# Nanobody variants against a Bacillus halotolerans tetratricopeptide repeat protein

Target, a tetratricopeptide repeat protein from Bacillus halotolerans: MKKGLQDAFKIGKKYLIATFHMNLGIVYRSVGQYDLSIQNLMKALQVFQEEKHIFKSKTLFNLFHVLAQKGEMNKALLYFEQGSAIVLRNNDYEYQAKFKLLKGLYFPMKMFL

Starting nanobody, numbered sequentially along the chain: QVQLQESGGGLVQAGGSLKLSCTASGLTSDIQTMGWFRQIARKKREFVASILTFDGSTNYLDSVKGRFIISRDDAKNTLYLQMNSLKPEDTAVYYCAADKLILGTTKPELFSYWGQGTQVTVSS

Here is the predicted structure of the unmutated complex.
Amino acid sequence: MKKGLQDAFKIGKKYLIATFHMNLGIVYRSVGQYDLSIQNLMKALQVFQEEKHIFKSKTLFNLFHVLAQKGEMNKALLYFEQGSAIVLRNNDYEYQAKFKLLKGLYFPMKMFL
Amino acid sequence: QVQLQESGGGLVQAGGSLKLSCTASGLTSDIQTMGWFRQIARKKREFVASILTFDGSTNYLDSVKGRFIISRDDAKNTLYLQMNSLKPEDTAVYYCAADKLILGTTKPELFSYWGQGTQVTVSS
């Protein structure tokens, strides 16, 4: 009984810490600290591995964004492909639009190929 | 900023075993993925195996599953490839690779850091 509650608490704490890392990664990108942004987003992604987790696609979106800003275009596209596939399967129309808009901003010629 | 050095290659008879090592040095704390690739004569560099540093999960080329085992010693910053039941078709230069920005891939163009390679030759 007590062990099952402790396990549930540990899982909830793990996700809360990962959500903090995701949000910190977004803030670091906004102030131009791209390496710190990526480090925090990667820690969040490590926790949000399940495909249907709502924060996985948000974390992938922000990794796509920061890598594109850093000029890591091929690596950014990997995260775009992973994230856009998830939001399409999950009918996440808000993030479908966000992925498309950001792709067009950083990869305008590839939109038509 | 990351240096990779392979060792353990050589000549071995078909059916034999070799263990490759790859020591990582420099700014290694952010490495997310490590892996092994091989280049067989007149062909492109081929994915062999990878491991994620945070949880140790692995991925293998289908033709080496059950014969090759990738592992990592965190304390020594060393990646290993245990190659068993070797075939002449496994003859290649084997490369260690690592990346800080990608959480798993089989695409060699997405790895930023590479060793110089070690020759493995399997005689029939």

All structures and binding outcomes here came from computation, and none was measured.

## CDR3 and its neighbouring loops

The first variant carried I102P in the binder's CDR3, where Ile102 lay against target Lys75, Leu78 and Tyr79. The prediction flagged it as probably far looser than the starting design, which remained the working design. Pro102 touched target Met42 and made a backbone hydrogen bond to Tyr79, while binder Leu101 lost its own bond to Tyr79 and Leu103 left Met42. The rigid proline ring probably displaced this stretch of the loop.

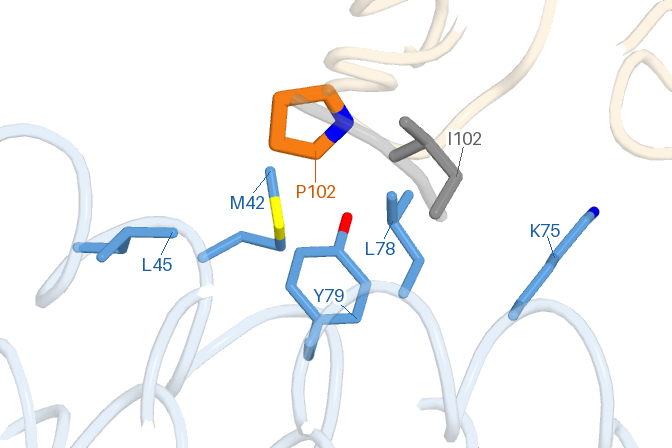
I102P beside target Met42, Lys75, Leu78 and Tyr79, with the old side chain gray, the new one orange and target residues blue. Here and below, any dashes link polar atoms that lie close in one sampled model; some don't hold up in repeat predictions, and the text doesn't count them.

Q32S+I102M+S112W changed Ile102 again, along with CDR1 Gln32, which touched target Met42 and hydrogen-bonded to Gln46, and CDR3 Ser112, which hydrogen-bonded to target Lys75. Incorporating them was predicted to reduce affinity sharply. The binder could not be placed reliably, so no single replacement could be blamed.

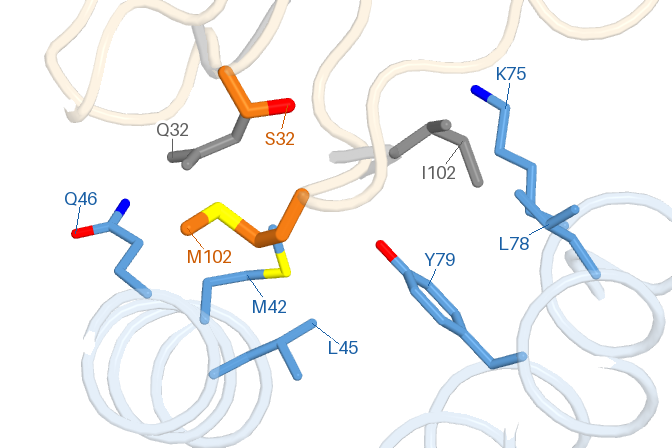
Q32S and I102M, overlaid on the earlier pose, with target Met42, Gln46, Lys75, Leu78 and Tyr79.

F54I+S112E replaced CDR2 Phe54, which rested on target Gln46, and Ser112, the partner of target Lys75. Owing to this pair, the modelled complex weakened greatly and its pose became uncertain. Glutamate might have been expected to suit a lysine, but any such benefit did not offset the other effects.

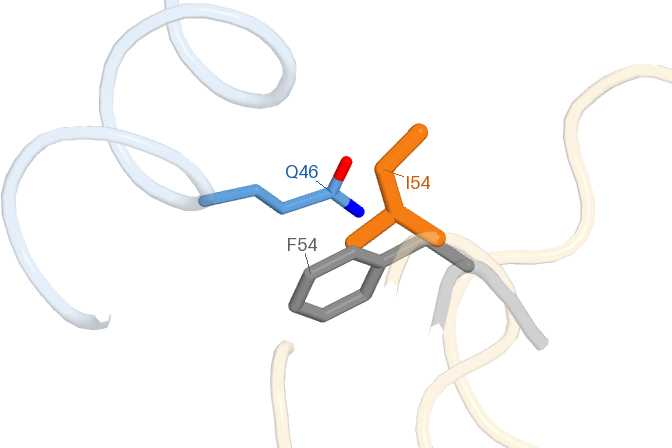
F54I next to target Gln46.

F54Q+L103F+L110K altered Phe54 and two CDR3 leucines. Leu103 touched target Met42 and Leu45, with a backbone bond to Tyr79, and Leu110 touched target Asn74, Lys75 and Leu78. When these were introduced, the predicted complex was much weaker. No dependable pose emerged, though crowding by Phe103 or repulsion between Lys110 and target Lys75 was plausible.

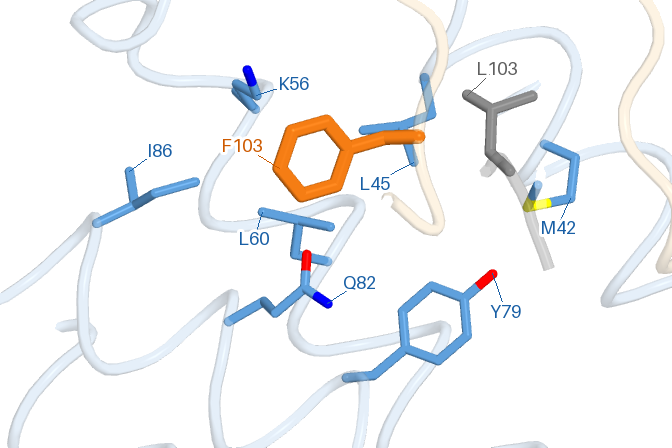
L103F among target residues including Met42, Leu45, Tyr79 and Gln82.

L101R replaced a CDR3 leucine that contacted target Ile38, Leu67, Glu72 and Lys75 and bonded to Tyr79 through its backbone. It was flagged as probably far looser than the working design. The model gave no trustworthy arrangement, but a charged group likely fitted poorly among these largely nonpolar contacts, even with Glu72 nearby.

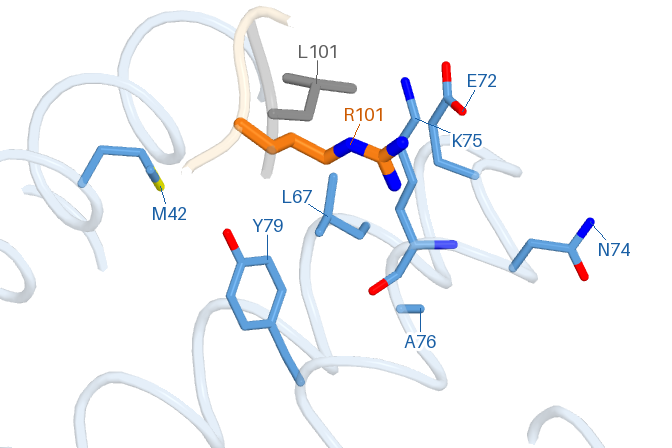
L101R, overlaid on the earlier pose, with target Met42, Leu67, Glu72, Lys75 and Tyr79.

## CDR1 and the edges of the interface

I31L+L110I changed CDR1 Ile31, which had no stable target contact, and Leu110, beside target Asn74, Lys75 and Leu78. Incorporating the pair was predicted to boost affinity, and it became the working design. Leu31 stayed off the target and Ile110 kept the same partners. Binder Phe54 gained target Gln49, Ile102 left Lys75, and Leu101 traded Glu72 and its backbone bond for packing against Met42 and Tyr79. The loops seemed to have resettled, though neither replacement could be credited alone.

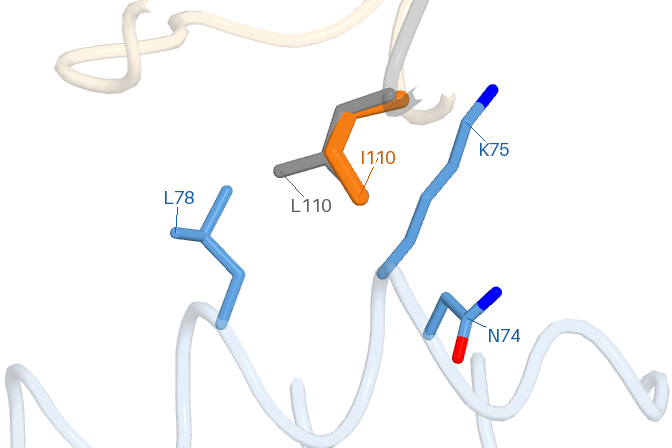
L110I with target Asn74, Lys75 and Leu78.

D30H+F54Q+T105L involved CDR1 Asp30, hydrogen-bonded to target Gln39; Phe54, on target Gln46 and Gln49; and CDR3 Thr105, which grazed target Leu78. Owing to these replacements, the computed complex weakened severely and lacked a convincing pose. Losing the aromatic ring at 54 was a recurring suspect, but that change was not isolated.

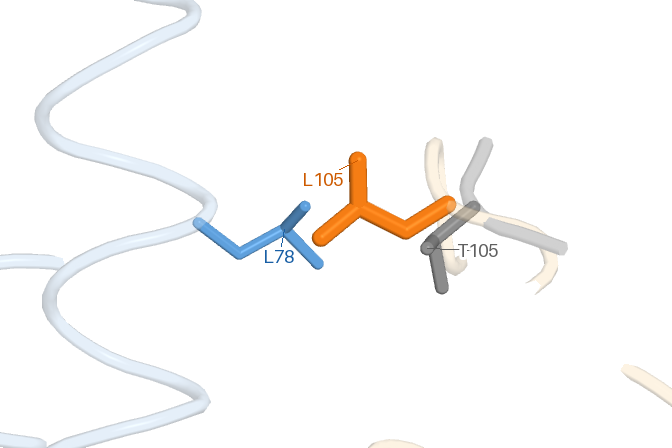
T105L, overlaid on the earlier pose, beside target Leu78.

G104T added a side chain at a CDR3 glycine that made no lasting target contact. When it was introduced, the predicted complex was tighter, and the replacement was carried forward. Thr104 only brushed target Gln82, and binder Asp30 lost its bond to Gln39. These contacts hardly explained the gain; replacing a flexible glycine may have steadied the loop.

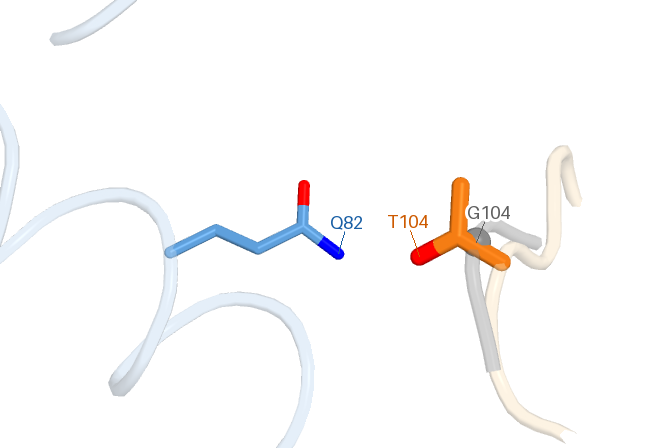
G104T near target Gln82.

Q32N+T33E+T104S changed Gln32, on target Met42 and Gln46, its non-contacting neighbour Thr33, and Thr104, near target Gln82. The prediction flagged the set as probably tighter, making it the working design. Asn32 kept the Gln46 hydrogen bond but left Met42, Glu33 made no steady contact, and Ser104 still skimmed Gln82. Binder Leu103 gained packing against target Leu78 and a backbone bond to Gln82, while binder Lys107 formed a salt bridge with target Glu81. The benefit thus appeared indirect, arising from how CDR3 sat.

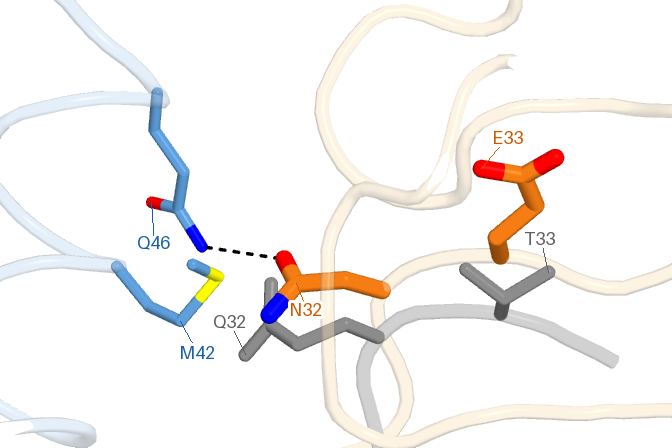
Q32N and T33E with target Met42 and Gln46.

## The centre of CDR3 and its supports

I102R+S104N replaced Ser104, near target Gln82, and Ile102, which by now lay against target Met42, Leu45 and Gln46 with a backbone bond to Tyr79. Incorporating both was predicted to cut affinity steeply. Arg102 kept only the backbone bond, and Asn104 had no stable contact. The binder's Leu103 bond to Gln82 and Lys107 salt bridge vanished, and gains elsewhere, including the restored Asp30 bond, did not compensate. Lost nonpolar packing at 102 was the likeliest cause.

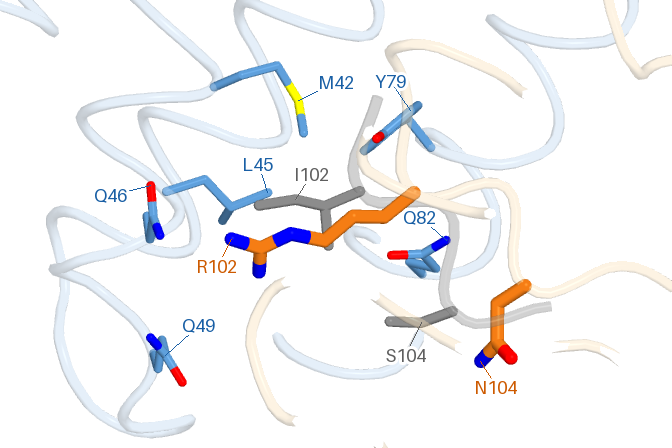
I102R and S104N with target Met42, Leu45, Gln46, Tyr79 and Gln82.

L101G removed the side chain nestled against target Met42, Leu67 and Lys75. Owing to this replacement, the modelled complex weakened markedly. Gly101 made only faint contact with target Met42 and Tyr79, and binder Thr105 lost target Leu78. Together with L101R, this suggested that the site needed nonpolar bulk.

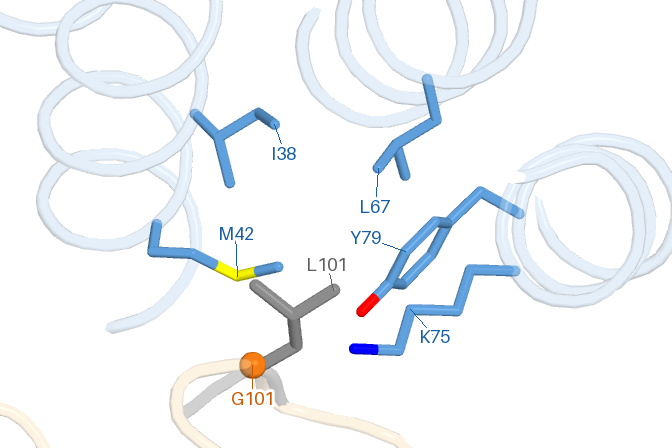
L101G with target Ile38, Met42, Leu67, Lys75 and Tyr79.

N32Q+I110L restored two starting residues in place of Asn32, bonded to target Gln46, and Ile110, against target Asn74 and Lys75. When they were introduced, the predicted complex was about as tight as before, and the working design stood. Gln32 kept the hydrogen bond, and Leu110 picked up target Leu78 as binder Thr105 lost it. Both positions seemed to accept close relatives, hinting that the earlier gains owed something to the accompanying replacements.

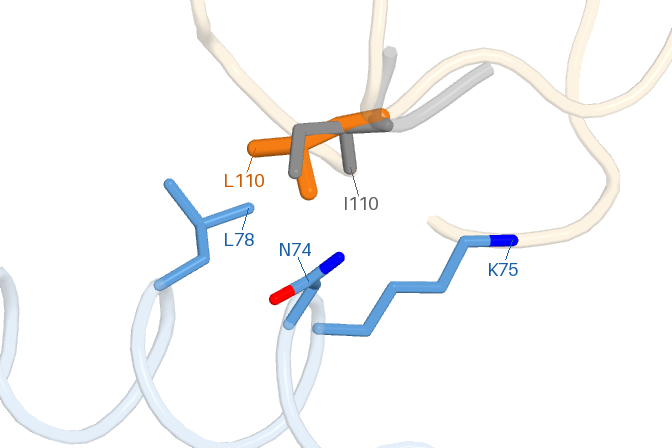
I110L with target Asn74, Lys75 and Leu78.

F54W+L101R+L103D changed Phe54, on target Gln46 and Gln49; Leu101, on Met42, Leu67 and Lys75; and Leu103, on Leu78 with a backbone bond to Gln82. The variant was flagged as probably far looser, and its placement was unreliable. L101R had been damaging alone in the starting design, so little could be learned about its companions.

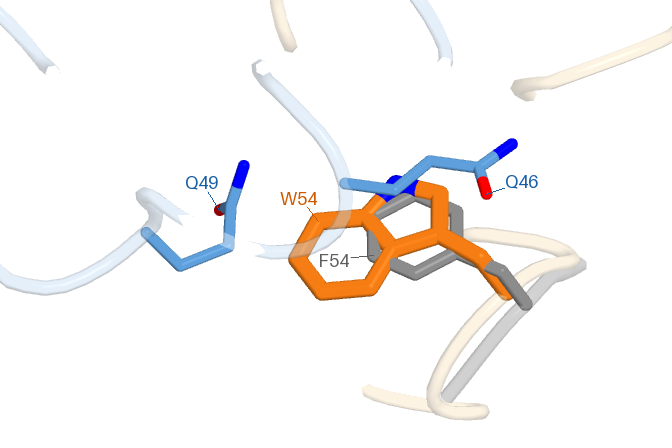
F54W, overlaid on the earlier pose, with target Gln46 and Gln49.

L101V+T105S+I110D replaced Leu101 again, along with Thr105, against target Leu78, and Ile110, against target Asn74 and Lys75. Incorporating these was predicted to lower affinity greatly, with no well-supported pose. Each removed nonpolar surface, which probably outweighed any attraction between Asp110 and target Lys75.

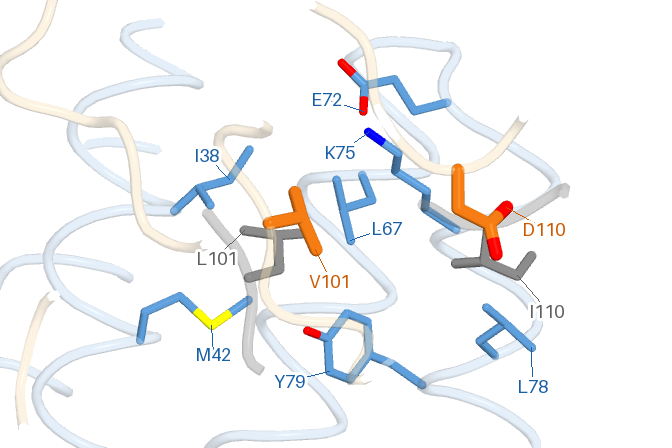
L101V and I110D with target residues including Met42, Leu67, Lys75 and Leu78.

## CDR3 along the Tyr79 to Gln82 helix

K107H replaced the CDR3 lysine paired with target Glu81. Owing to this change, the computed complex weakened, though less drastically than with L101G. His107 held no steady contact, probably because histidine is shorter and mostly uncharged at neutral pH.

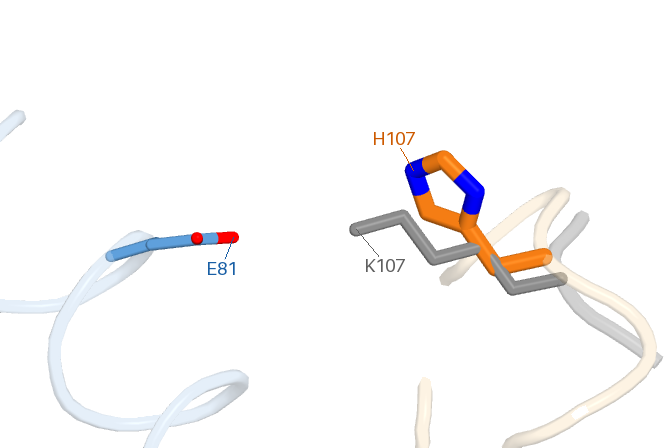
K107H near target Glu81.

S104L enlarged the serine that skimmed target Gln82. When it was introduced, the predicted complex was essentially no different, and Ser104 was retained. Leu104 also just brushed Gln82, suggesting that extra bulk found little to rest against here.

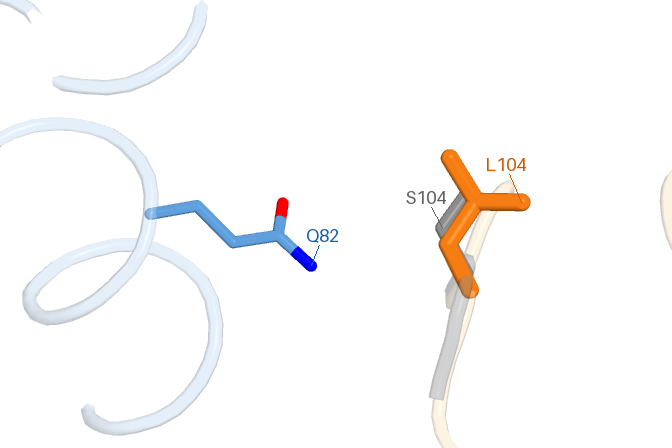
S104L near target Gln82.

I102P was tried again, now with Ile102 against target Met42, Leu45 and Gln46 and backbone-bonded to Tyr79. It was flagged as probably far looser than the working design. Pro102 kept Met42 and the backbone bond but lost Leu45 and Gln46. As before, proline seemed unable to supply isoleucine's reach, and it may also have constrained the loop.

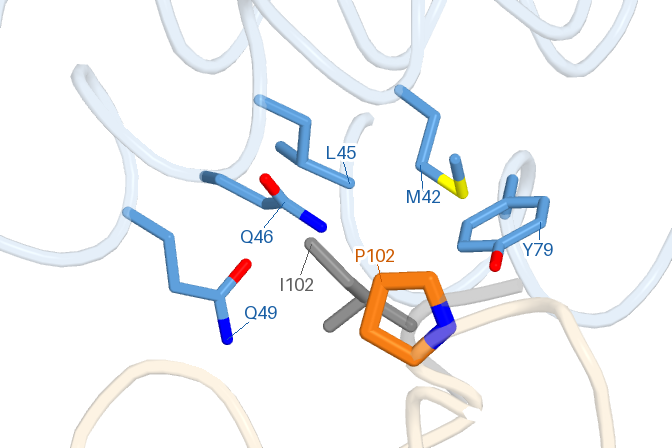
I102P with target Met42, Leu45, Gln46 and Tyr79.

## The final design and the target's preferences

The best design carried I31L+Q32N+T33E+G104S+L110I. It was predicted to bind far better than the start, with a confidently modelled interface.

Final nanobody: QVQLQESGGGLVQAGGSLKLSCTASGLTSDLNEMGWFRQIARKKREFVASILTFDGSTNYLDSVKGRFIISRDDAKNTLYLQMNSLKPEDTAVYYCAADKLILSTTKPEIFSYWGQGTQVTVSS

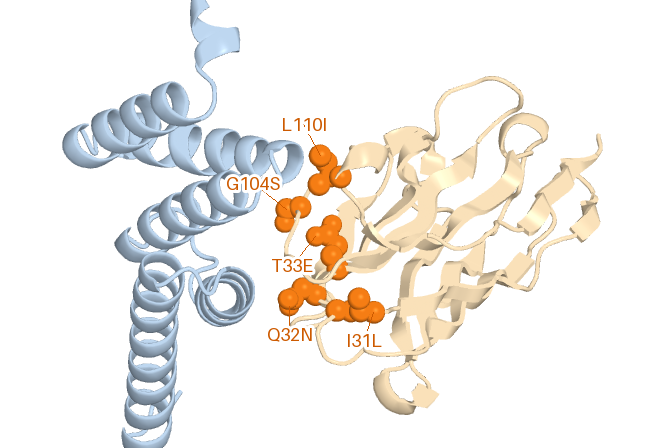
The whole final complex, with the target pale blue, the binder pale orange and side chains that differ from the start as orange spheres.

The predictions favored an aliphatic CDR3 core: binder Leu101 against target Met42, Leu67 and Lys75, Ile102 against Met42, Leu45 and Gln46, and Leu103 against Leu78. Backbone hydrogen bonds from Ile102 to target Tyr79 and from Leu103 to Gln82 accompanied this packing.

Around the core, they favored binder Lys107 opposite target Glu81, isoleucine or leucine at 110 by target Asn74 and Lys75, and an amide at 32 for target Gln46. Position 104 did better with threonine than glycine and also accommodated serine and leucine. Binder Phe54 on target Gln46 and Gln49, Thr105 on Leu78, and Ser112 on Lys75 were retained but never changed alone, and the salt bridge from binder Asp99 to Lys75 went untested.

The predictions most clearly disfavored glycine or arginine at 101, proline at 102 and histidine at 107. Every variant that put a charge at 101, 102, 103 or 110 also fared much worse, although most of those carried other replacements too.